Mutating a nanobody against a DUF1905 protein

The target was a DUF1905 domain-containing protein from Micrococcales: MEALEHTFSTVLVGDMGPHRWTCAIVEGSPEILGTGKAVRVRADIDGVITLTSLLPYRGRHMLPVKQAILNEIGKTAGDTVRVTIIGA

The binder started as this nanobody: QVQLVESGGGLVQPGGSLRLSCAASGFTFSSYAMNWVRQPPGKGLEWVSGIDWDSEIIVYADSVEGRFTIIRDNDKKMVYLQMTSLKTEDTAVYYCAKDRYENADPFPGDVEHEGQGTQVTVSS

The two are predicted to dock like this:
């Protein structure tokens, strides 16, 4: 995990969970992360850095994107973001 | 110094409800995610739920999702756990725990607790 750096582009998915989160789904994540459990990471989302958790989701992980970040990058569900996951 | 004081535990029958409270002091409460963890008899700590500083990100363990609700009140520096549909396997000492990092989302499964906890016993 120390050398982890994984960059991908994905479409933000809305209405996730009871609070209607907007998330980036991390494809192939158990192999990339070495675990199916939650992992704390640094994430660069369209240039905005945050310390967040990748949460288990249907054999992959989801990254909830807070509204303040969505506002800063000017995006919402349905928009494409570039995400870089860096091991904490 | 960080202080977390849990209360509201008790003895209830299966299907019952309880609301746990956690009073926080000694740190900038509104800058940290908060969590509930529990220790069932004879077992290690089990993460239950977490909530970020502004209540936007809320997460639950699979075993409690749909039955428990975590709530925070930053003005009063309080965290609550509303428990419903309680089961015997919910029997445990419940602790609230501060996240280690300022301005981080809650991280399940790896938390530190500071208080004495509050006992919840679900029994017929």
């Amino acid at each position: 995990m120390e050398a982890l750096e994984h960059t991908f582009s994905t479409v933000l998915v809305g209405d996730m969970g009871p609070h209607r989160w907007t998330c980036a789904i991390v494809e192939g994540s158990p192999e990339i992360l070495g675990t199916g459990k939650a992992v704390r990471v640094r994430a660069d989302i369209d240039g905005v850095i945050t310390l967040t958790s990748l949460l288990p989701y249907r054999g992959r992980h989801m990254l909830p994107v807070k509204q303040a970040i969505l506002n800063e990058i000017g995006k919402t569900a349905g928009d494409t973001v570039r995400v870089t996951i860096i091991g904490a | 110094q960080v202080q977390l004081v849990e209360s509201g535990g008790g003895l209830v029958q299966p299907g019952g409800s309880l609301r746990l409270s956690c009073a926080a002091s000694g740190f900038t409460f509104s800058s940290y995610a908060m969590n509930w963890v529990r220790q069932p008899p004879g077992k290690g700590l089990e993460w239950v739920s977490g909530i970020d500083w502004d209540s936007e990100i809320i997460v639950y363990a699979d075993s409690v999702e749909g039955r428990f609700t975590i709530i925070r009140d930053n003005d009063k520096k309080m965290v609550y756990l509303q428990m419903t549909s309680l089961k015997t396997e919910d029997t445990a000492v419940y602790y609230c725990a501060k996240d280690r990092y300022e301005n981080a989302d809650p991280f399940p499964g790896d938390v530190e607790h500071e208080g004495q906890g509050t006992q919840v016993t679900v029994s017929s």

The site lay across target strands carrying Val39, Arg40, Leu51, Thr52, Ser53 and Leu55, with His19, Trp21, Ala38 and Lys66 in loops and Gln67 in a helix. The nanobody's second binding loop, CDR2, faced the target's Lys66 and Trp21, while its third, CDR3, lay against the strands. Numbering is sequential along each chain and follows no antibody scheme.

All structures and binding changes here were computed, not measured in the lab. Each mutant was made from the best nanobody so far, called the parent.

The first mutant changed Asp54 to Ser and Phe107 to Arg. Asp54 had formed a salt bridge with target Lys66, and Phe107 had rested on target Ala38, Val39 and Arg40. Predicted binding was diminished, and the mutant could not be placed reliably. Removing an acid near a lysine and adding a positive charge near an arginine could both have hurt.

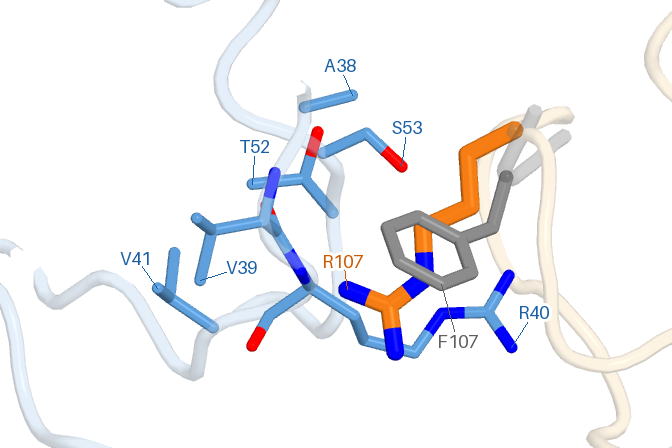
Phe107 to Arg, laid onto the parent's pose, with the old side chain gray, the new one orange and target residues including Ala38, Val39 and Arg40 blue. Throughout, dashed lines are the polar contacts of just the one model drawn; the description keeps to bonds found in a majority of the models.

Next came Asp52 to Tyr and Ala104 to Ile. Asp52 had also paired with target Lys66, while Ala104 had touched target Leu51. Modelled engagement of the target was reduced. No dependable pose emerged, so lost charge and added bulk were only possible causes.

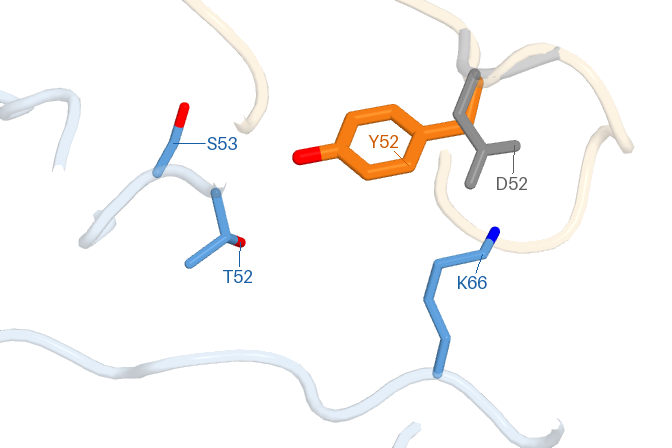
Asp52 to Tyr on the parent's pose, near target Thr52, Ser53 and Lys66.

Ile57 to Thr was paired with Pro106 to His. Ile57 had lain against target Trp21 and Lys66, and Pro106 had made a backbone hydrogen bond to target Ser53. The pair weakened predicted binding and left the pose uncertain. Threonine offers less nonpolar surface, and losing proline may have loosened CDR3.

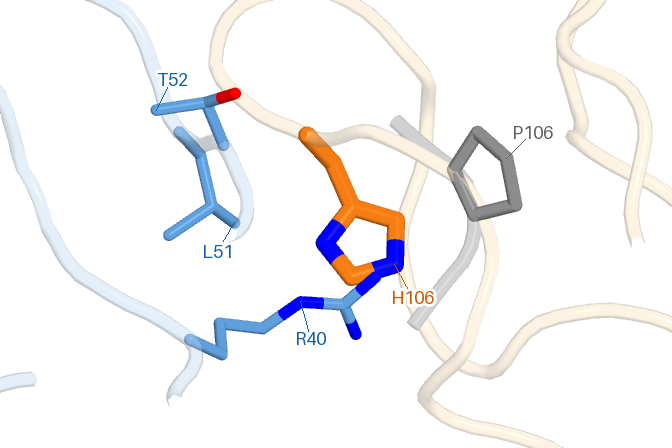
Pro106 to His on the parent's pose, near target Arg40, Leu51 and Thr52.

Asp99 to Lys and Phe107 to Asn altered two neighbors of target Arg40, which had formed a salt bridge with the first and packed against the second. In sum, this was a predicted setback. There was no clear pose to inspect, but charge repulsion and the missing ring were both plausible reasons.

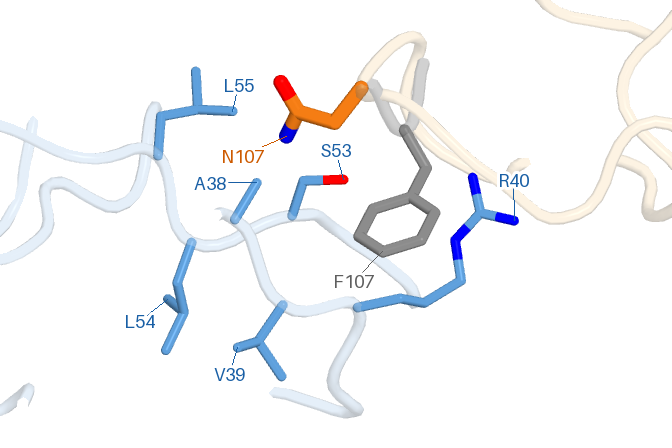
Phe107 to Asn on the parent's pose, near target Ala38, Val39 and Arg40.

Another mutant combined Trp53 to Asp, Ile58 to Met and Asp105 to Gln. Trp53 had leaned on target Lys66 and Ile58 on target His19. Asp105 had touched and hydrogen bonded to target Thr52, with a backbone hydrogen bond to target Arg40. Swapped into the parent, the three greatly boosted predicted binding, and this mutant became the new parent.

Asp53 now formed a salt bridge with target Lys66, although binder Glu56 lost its own, and Met58 still touched target His19. Gln105 kept the old contacts, added a backbone-to-backbone hydrogen bond with target Leu51 and reached target Lys66. Better charge pairing and a closer fit along the strand may both have helped, but no single mutation could be credited.

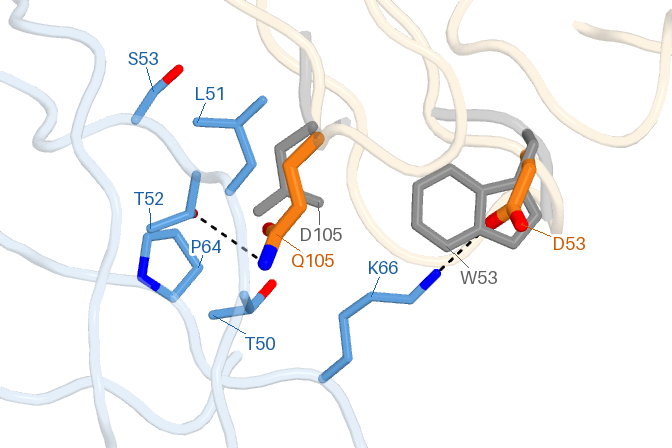
Asp105 to Gln and Trp53 to Asp, with target Leu51, Thr52 and Lys66.

Asp99 to Ser and Tyr101 to Phe followed. Asp99 had paired with target Arg40, and Tyr101 had covered target Arg40 and Leu51. With both changed, binding was expected to fall far below the parent's. Ser99 made no lasting contact, Phe101 kept only target Leu51, and binder Pro108 lost its contacts with target Ala38 and Leu55. Binder Asp110 picked up a salt bridge to the arginine, apparently too little to replace the original arrangement.

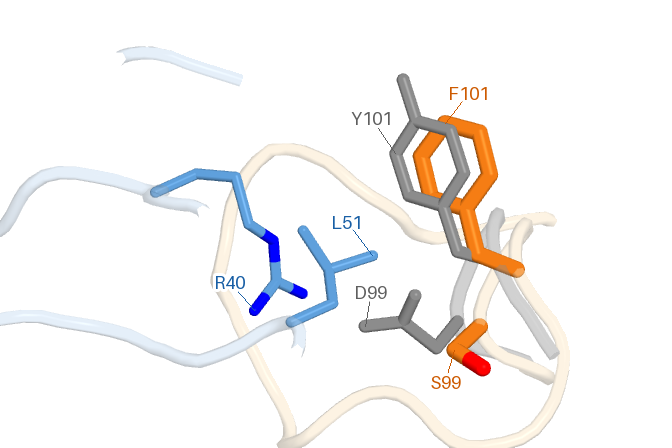
Tyr101 to Phe and Asp99 to Ser, with target Arg40 and Leu51.

Asp52 to Trp, Asp54 to Ala and Gln105 to His were examined together. Both aspartates had paired with target Lys66, while Gln105 had contacted target Arg40, Leu51, Thr52 and Lys66. Computed binding was greatly diminished, with no trustworthy pose. The mutant probably disturbed both the acidic cluster and the fit along the strand.

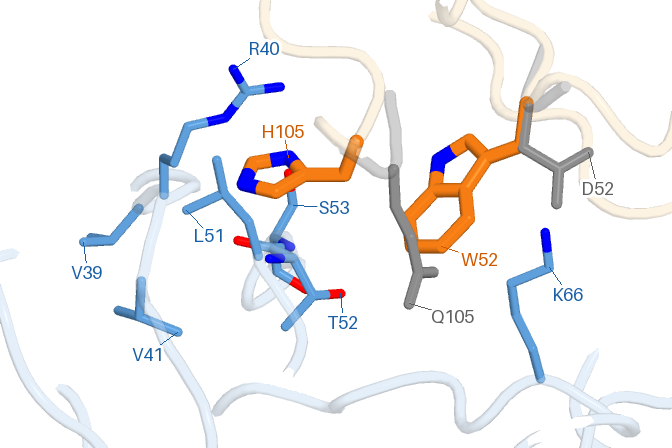
Gln105 to His and Asp52 to Trp on the parent's pose, near target Arg40, Leu51, Thr52 and Lys66.

Val59 to Phe and Pro108 to Arg changed two compact nonpolar residues. In the parent, Val59 touched target Trp21 and Leu55, and Pro108 touched target Ala38 and Leu55. Predicted engagement was sharply reduced, and the nanobody's position became uncertain. The larger side chains may not have fitted this hydrophobic patch.

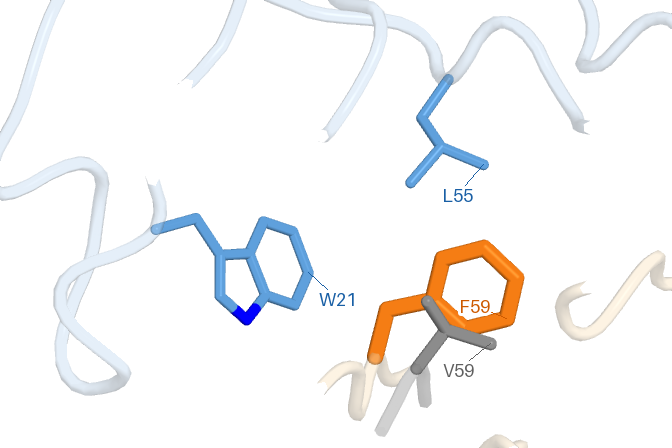
Val59 to Phe, with target Trp21 and Leu55.

Asp54 to Glu lengthened an acid paired with target Lys66, while Tyr101 to Val removed a ring lying on target Arg40 and Leu51. Together they greatly weakened predicted binding. Glu54 held no stable contact, and Val101 touched only the leucine. Binder Ile57 came off target Lys66, and binder Gln105 traded its backbone hydrogen bond to target Arg40 for a bond to the backbone of target Pro64. The missing salt bridge suggested that length mattered at position 54 as well as charge, though the lost ring could also explain the drop.

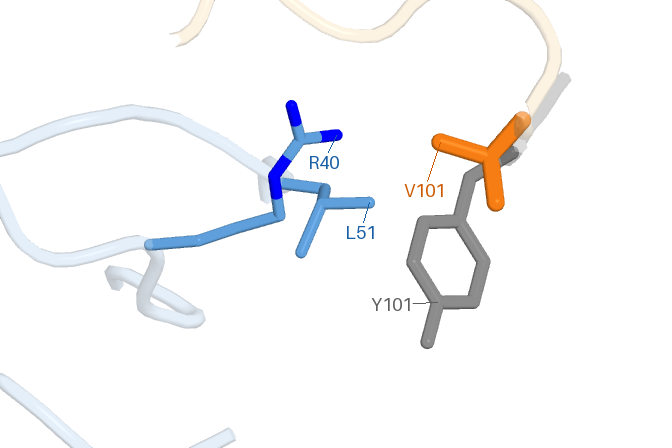
Tyr101 to Val, with target Arg40 and Leu51.

Asp54 to Trp came next, with Glu56 to Trp. Asp54 had paired with target Lys66. Glu56 had packed against target Lys66 and Gln67 and made backbone-mediated hydrogen bonds with target Trp21 and Gln67. The computed result was a large setback, without a reliable pose. Two bulky, neutral rings were probably a poor match for the lysine's surroundings.

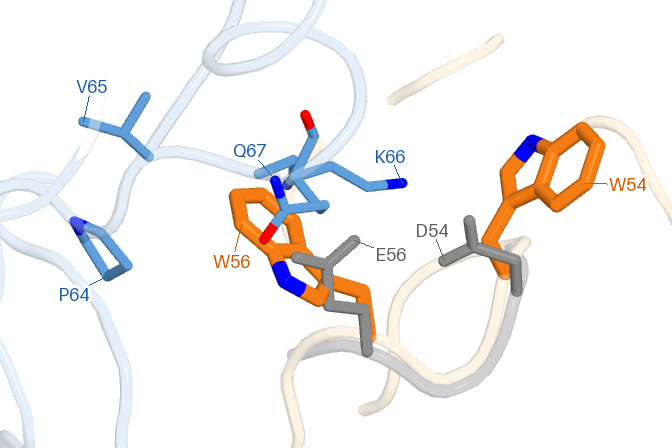
Glu56 to Trp and Asp54 to Trp on the parent's pose, near target Lys66 and Gln67.

Val59 to Asp was combined with Pro106 to Ser. The valine had sat against target Trp21 and Leu55, and the proline had made a backbone hydrogen bond to target Ser53. Put into the parent, these severely impaired modelled binding and left the contacts unresolved. A charge on a nonpolar patch is costly, and serine may have made the loop too flexible.

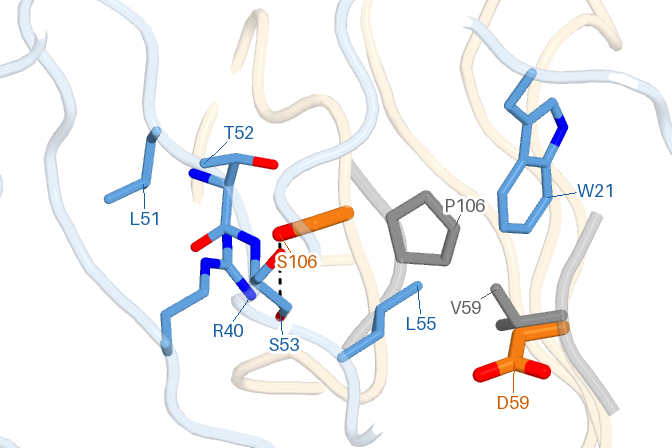
Pro106 to Ser and Val59 to Asp, with target Trp21, Ser53 and Leu55.

Asp54 to Arg and Phe107 to Val replaced a partner of target Lys66 and the ring over target Ala38, Val39 and Arg40. Once both were in, binding was expected to decrease steeply. No convincing pose was found, but arginine could have repelled the lysine, and valine would cover less surface than phenylalanine.

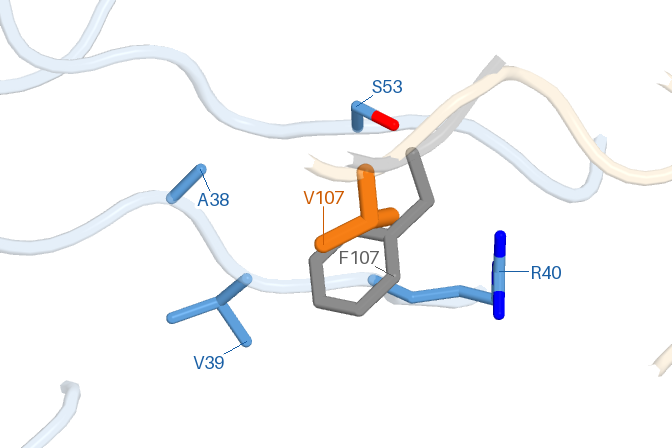
Phe107 to Val, with target Ala38, Val39 and Arg40.

Glu56 to Ile and Val59 to Asn were then examined. Glu56 had contacted target Trp21, Lys66 and Gln67, and Val59 target Trp21 and Leu55. Predicted binding was much diminished, and the placement was unclear. Each mutation reversed the character of its position, polar to nonpolar or the opposite, which may have spoiled the match.

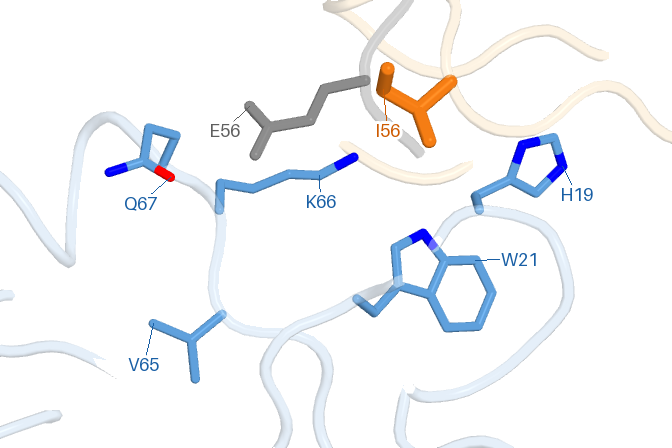
Glu56 to Ile, with target Trp21, Lys66 and Gln67.

Asn103 to Gly was paired with Glu112 to Arg. Asn103 had only grazed target Leu51, and Glu112 had made no lasting contact. Predicted engagement improved, and both mutations were carried forward. Gly103 still just brushed the leucine and Arg112 found no steady partner, so the contacts did not explain the gain. Glycine may have eased a turn in CDR3.

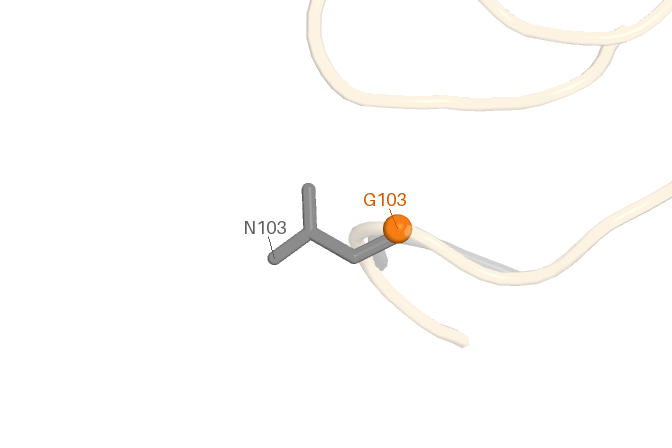
Asn103 to Gly, with no target residue near enough to be drawn.

Met58 to Ile, Gln105 to Asn and Pro108 to Phe came together. Met58 had touched target His19, Gln105 had linked the target's strands to its Lys66, and Pro108 had rested on target Ala38 and Leu55. The trio greatly weakened computed binding. Ile58 kept its contact and added a backbone hydrogen bond to the histidine, while the shorter Asn105 kept the hydrogen bonds but no longer reached the lysine. Phe108 and binder Val59 were both off target Leu55, and binder Tyr101 left target Arg40. Lost packing seemed the likeliest cause.

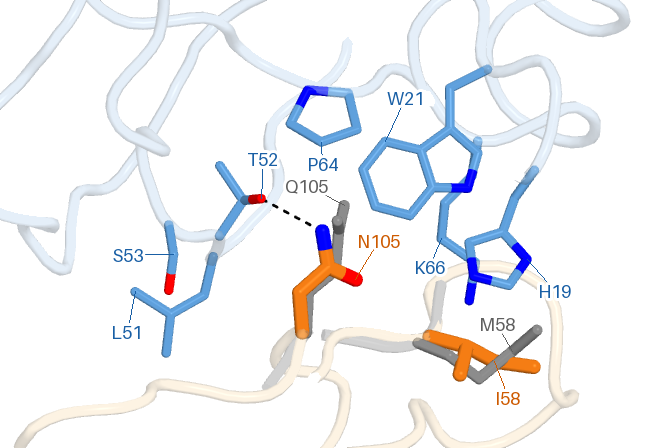
Gln105 to Asn and Met58 to Ile, with target His19, Leu51, Thr52 and Lys66.

Met58 to Ile appeared again, now with Ala33 to Ser in CDR1. Met58 had lain against target His19, while Ala33 had no consistent contact. Overall this was a predicted improvement, and the mutant became the parent. Ile58 touched the same histidine and Ser33 made no steady contact, leaving the gain unexplained. It did suggest that the previous mutant had suffered from its changes at 105 or 108.

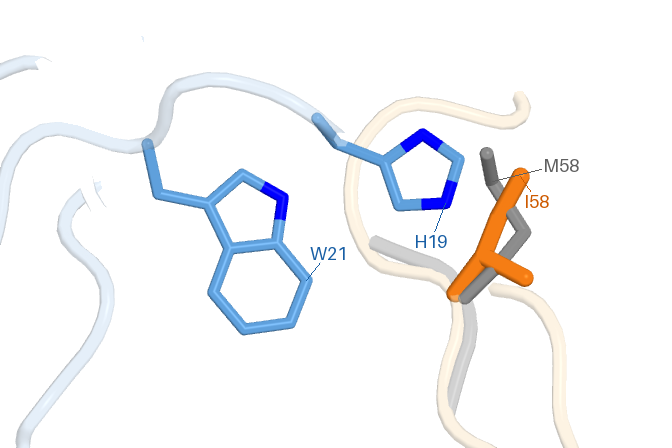
Met58 to Ile, with target His19 and Trp21.

Asp99 to Gln was combined with Gly103 to Trp. Asp99 had formed its salt bridge with target Arg40, and Gly103 had skimmed target Leu51. Swapped into the parent, the pair strongly impaired predicted binding, and no firm pose remained. Glutamine lacks the charge for a salt bridge, and tryptophan may have strained or crowded the loop.

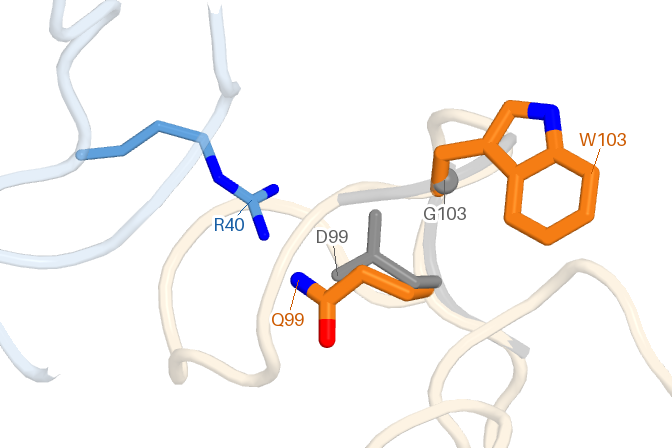
Gly103 to Trp and Asp99 to Gln on the parent's pose, near target Arg40.

Asp54 to Glu was paired with Glu56 to Tyr. Both old residues had contacted target Lys66, and Glu56 also target Trp21 and Gln67. For this mutant, binding was expected to drop far below the parent's. The pose was uncertain, but the longer acid may again have missed the lysine, and the ring may have crowded its neighbors.

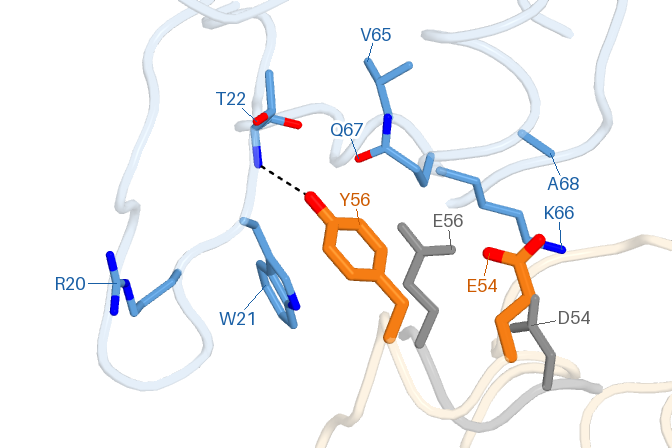
Glu56 to Tyr and Asp54 to Glu, with target Trp21, Lys66 and Gln67.

The best design overall carried Ala33 to Ser, Trp53 to Asp, Asn103 to Gly, Asp105 to Gln and Glu112 to Arg, with position 58 back at isoleucine. It was predicted to bind far better than the starting nanobody, and its interface was modelled with confidence.

Its sequence was: QVQLVESGGGLVQPGGSLRLSCAASGFTFSSYSMNWVRQPPGKGLEWVSGIDDDSEIIVYADSVEGRFTIIRDNDKKMVYLQMTSLKTEDTAVYYCAKDRYEGAQPFPGDVRHEGQGTQVTVSS

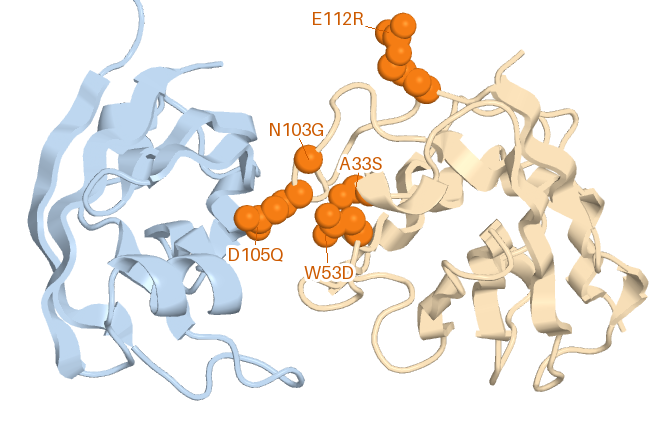
The whole final complex, with the target pale blue, the binder pale orange and side chains that differ from the start as orange spheres.

Because every mutant carried several mutations, the preferences at single positions remained inferences. Around target Lys66, the predictions favored short acids at binder positions 52, 53 and 54, flanked by Glu56 and Ile57. At target Arg40, they favored binder Asp99 for the salt bridge, with the rings of Tyr101 and Phe107 packed alongside.

Along the target's strand from Leu51 to Ser53, they favored a small Ala104, a hydrogen-bonding Gln105 long enough to reach the lysine, and a rigid Pro106 on the binder. Nonpolar binder residues completed the fit, with Ile58 on target His19 and the compact Val59 and Pro108 on target Leu55. The predictions went against mutants that removed or reversed the acids paired with the target's lysine and arginine in the final design, lengthened Asp54, gave up the CDR3 rings, or put bulk or polarity beside target Leu55.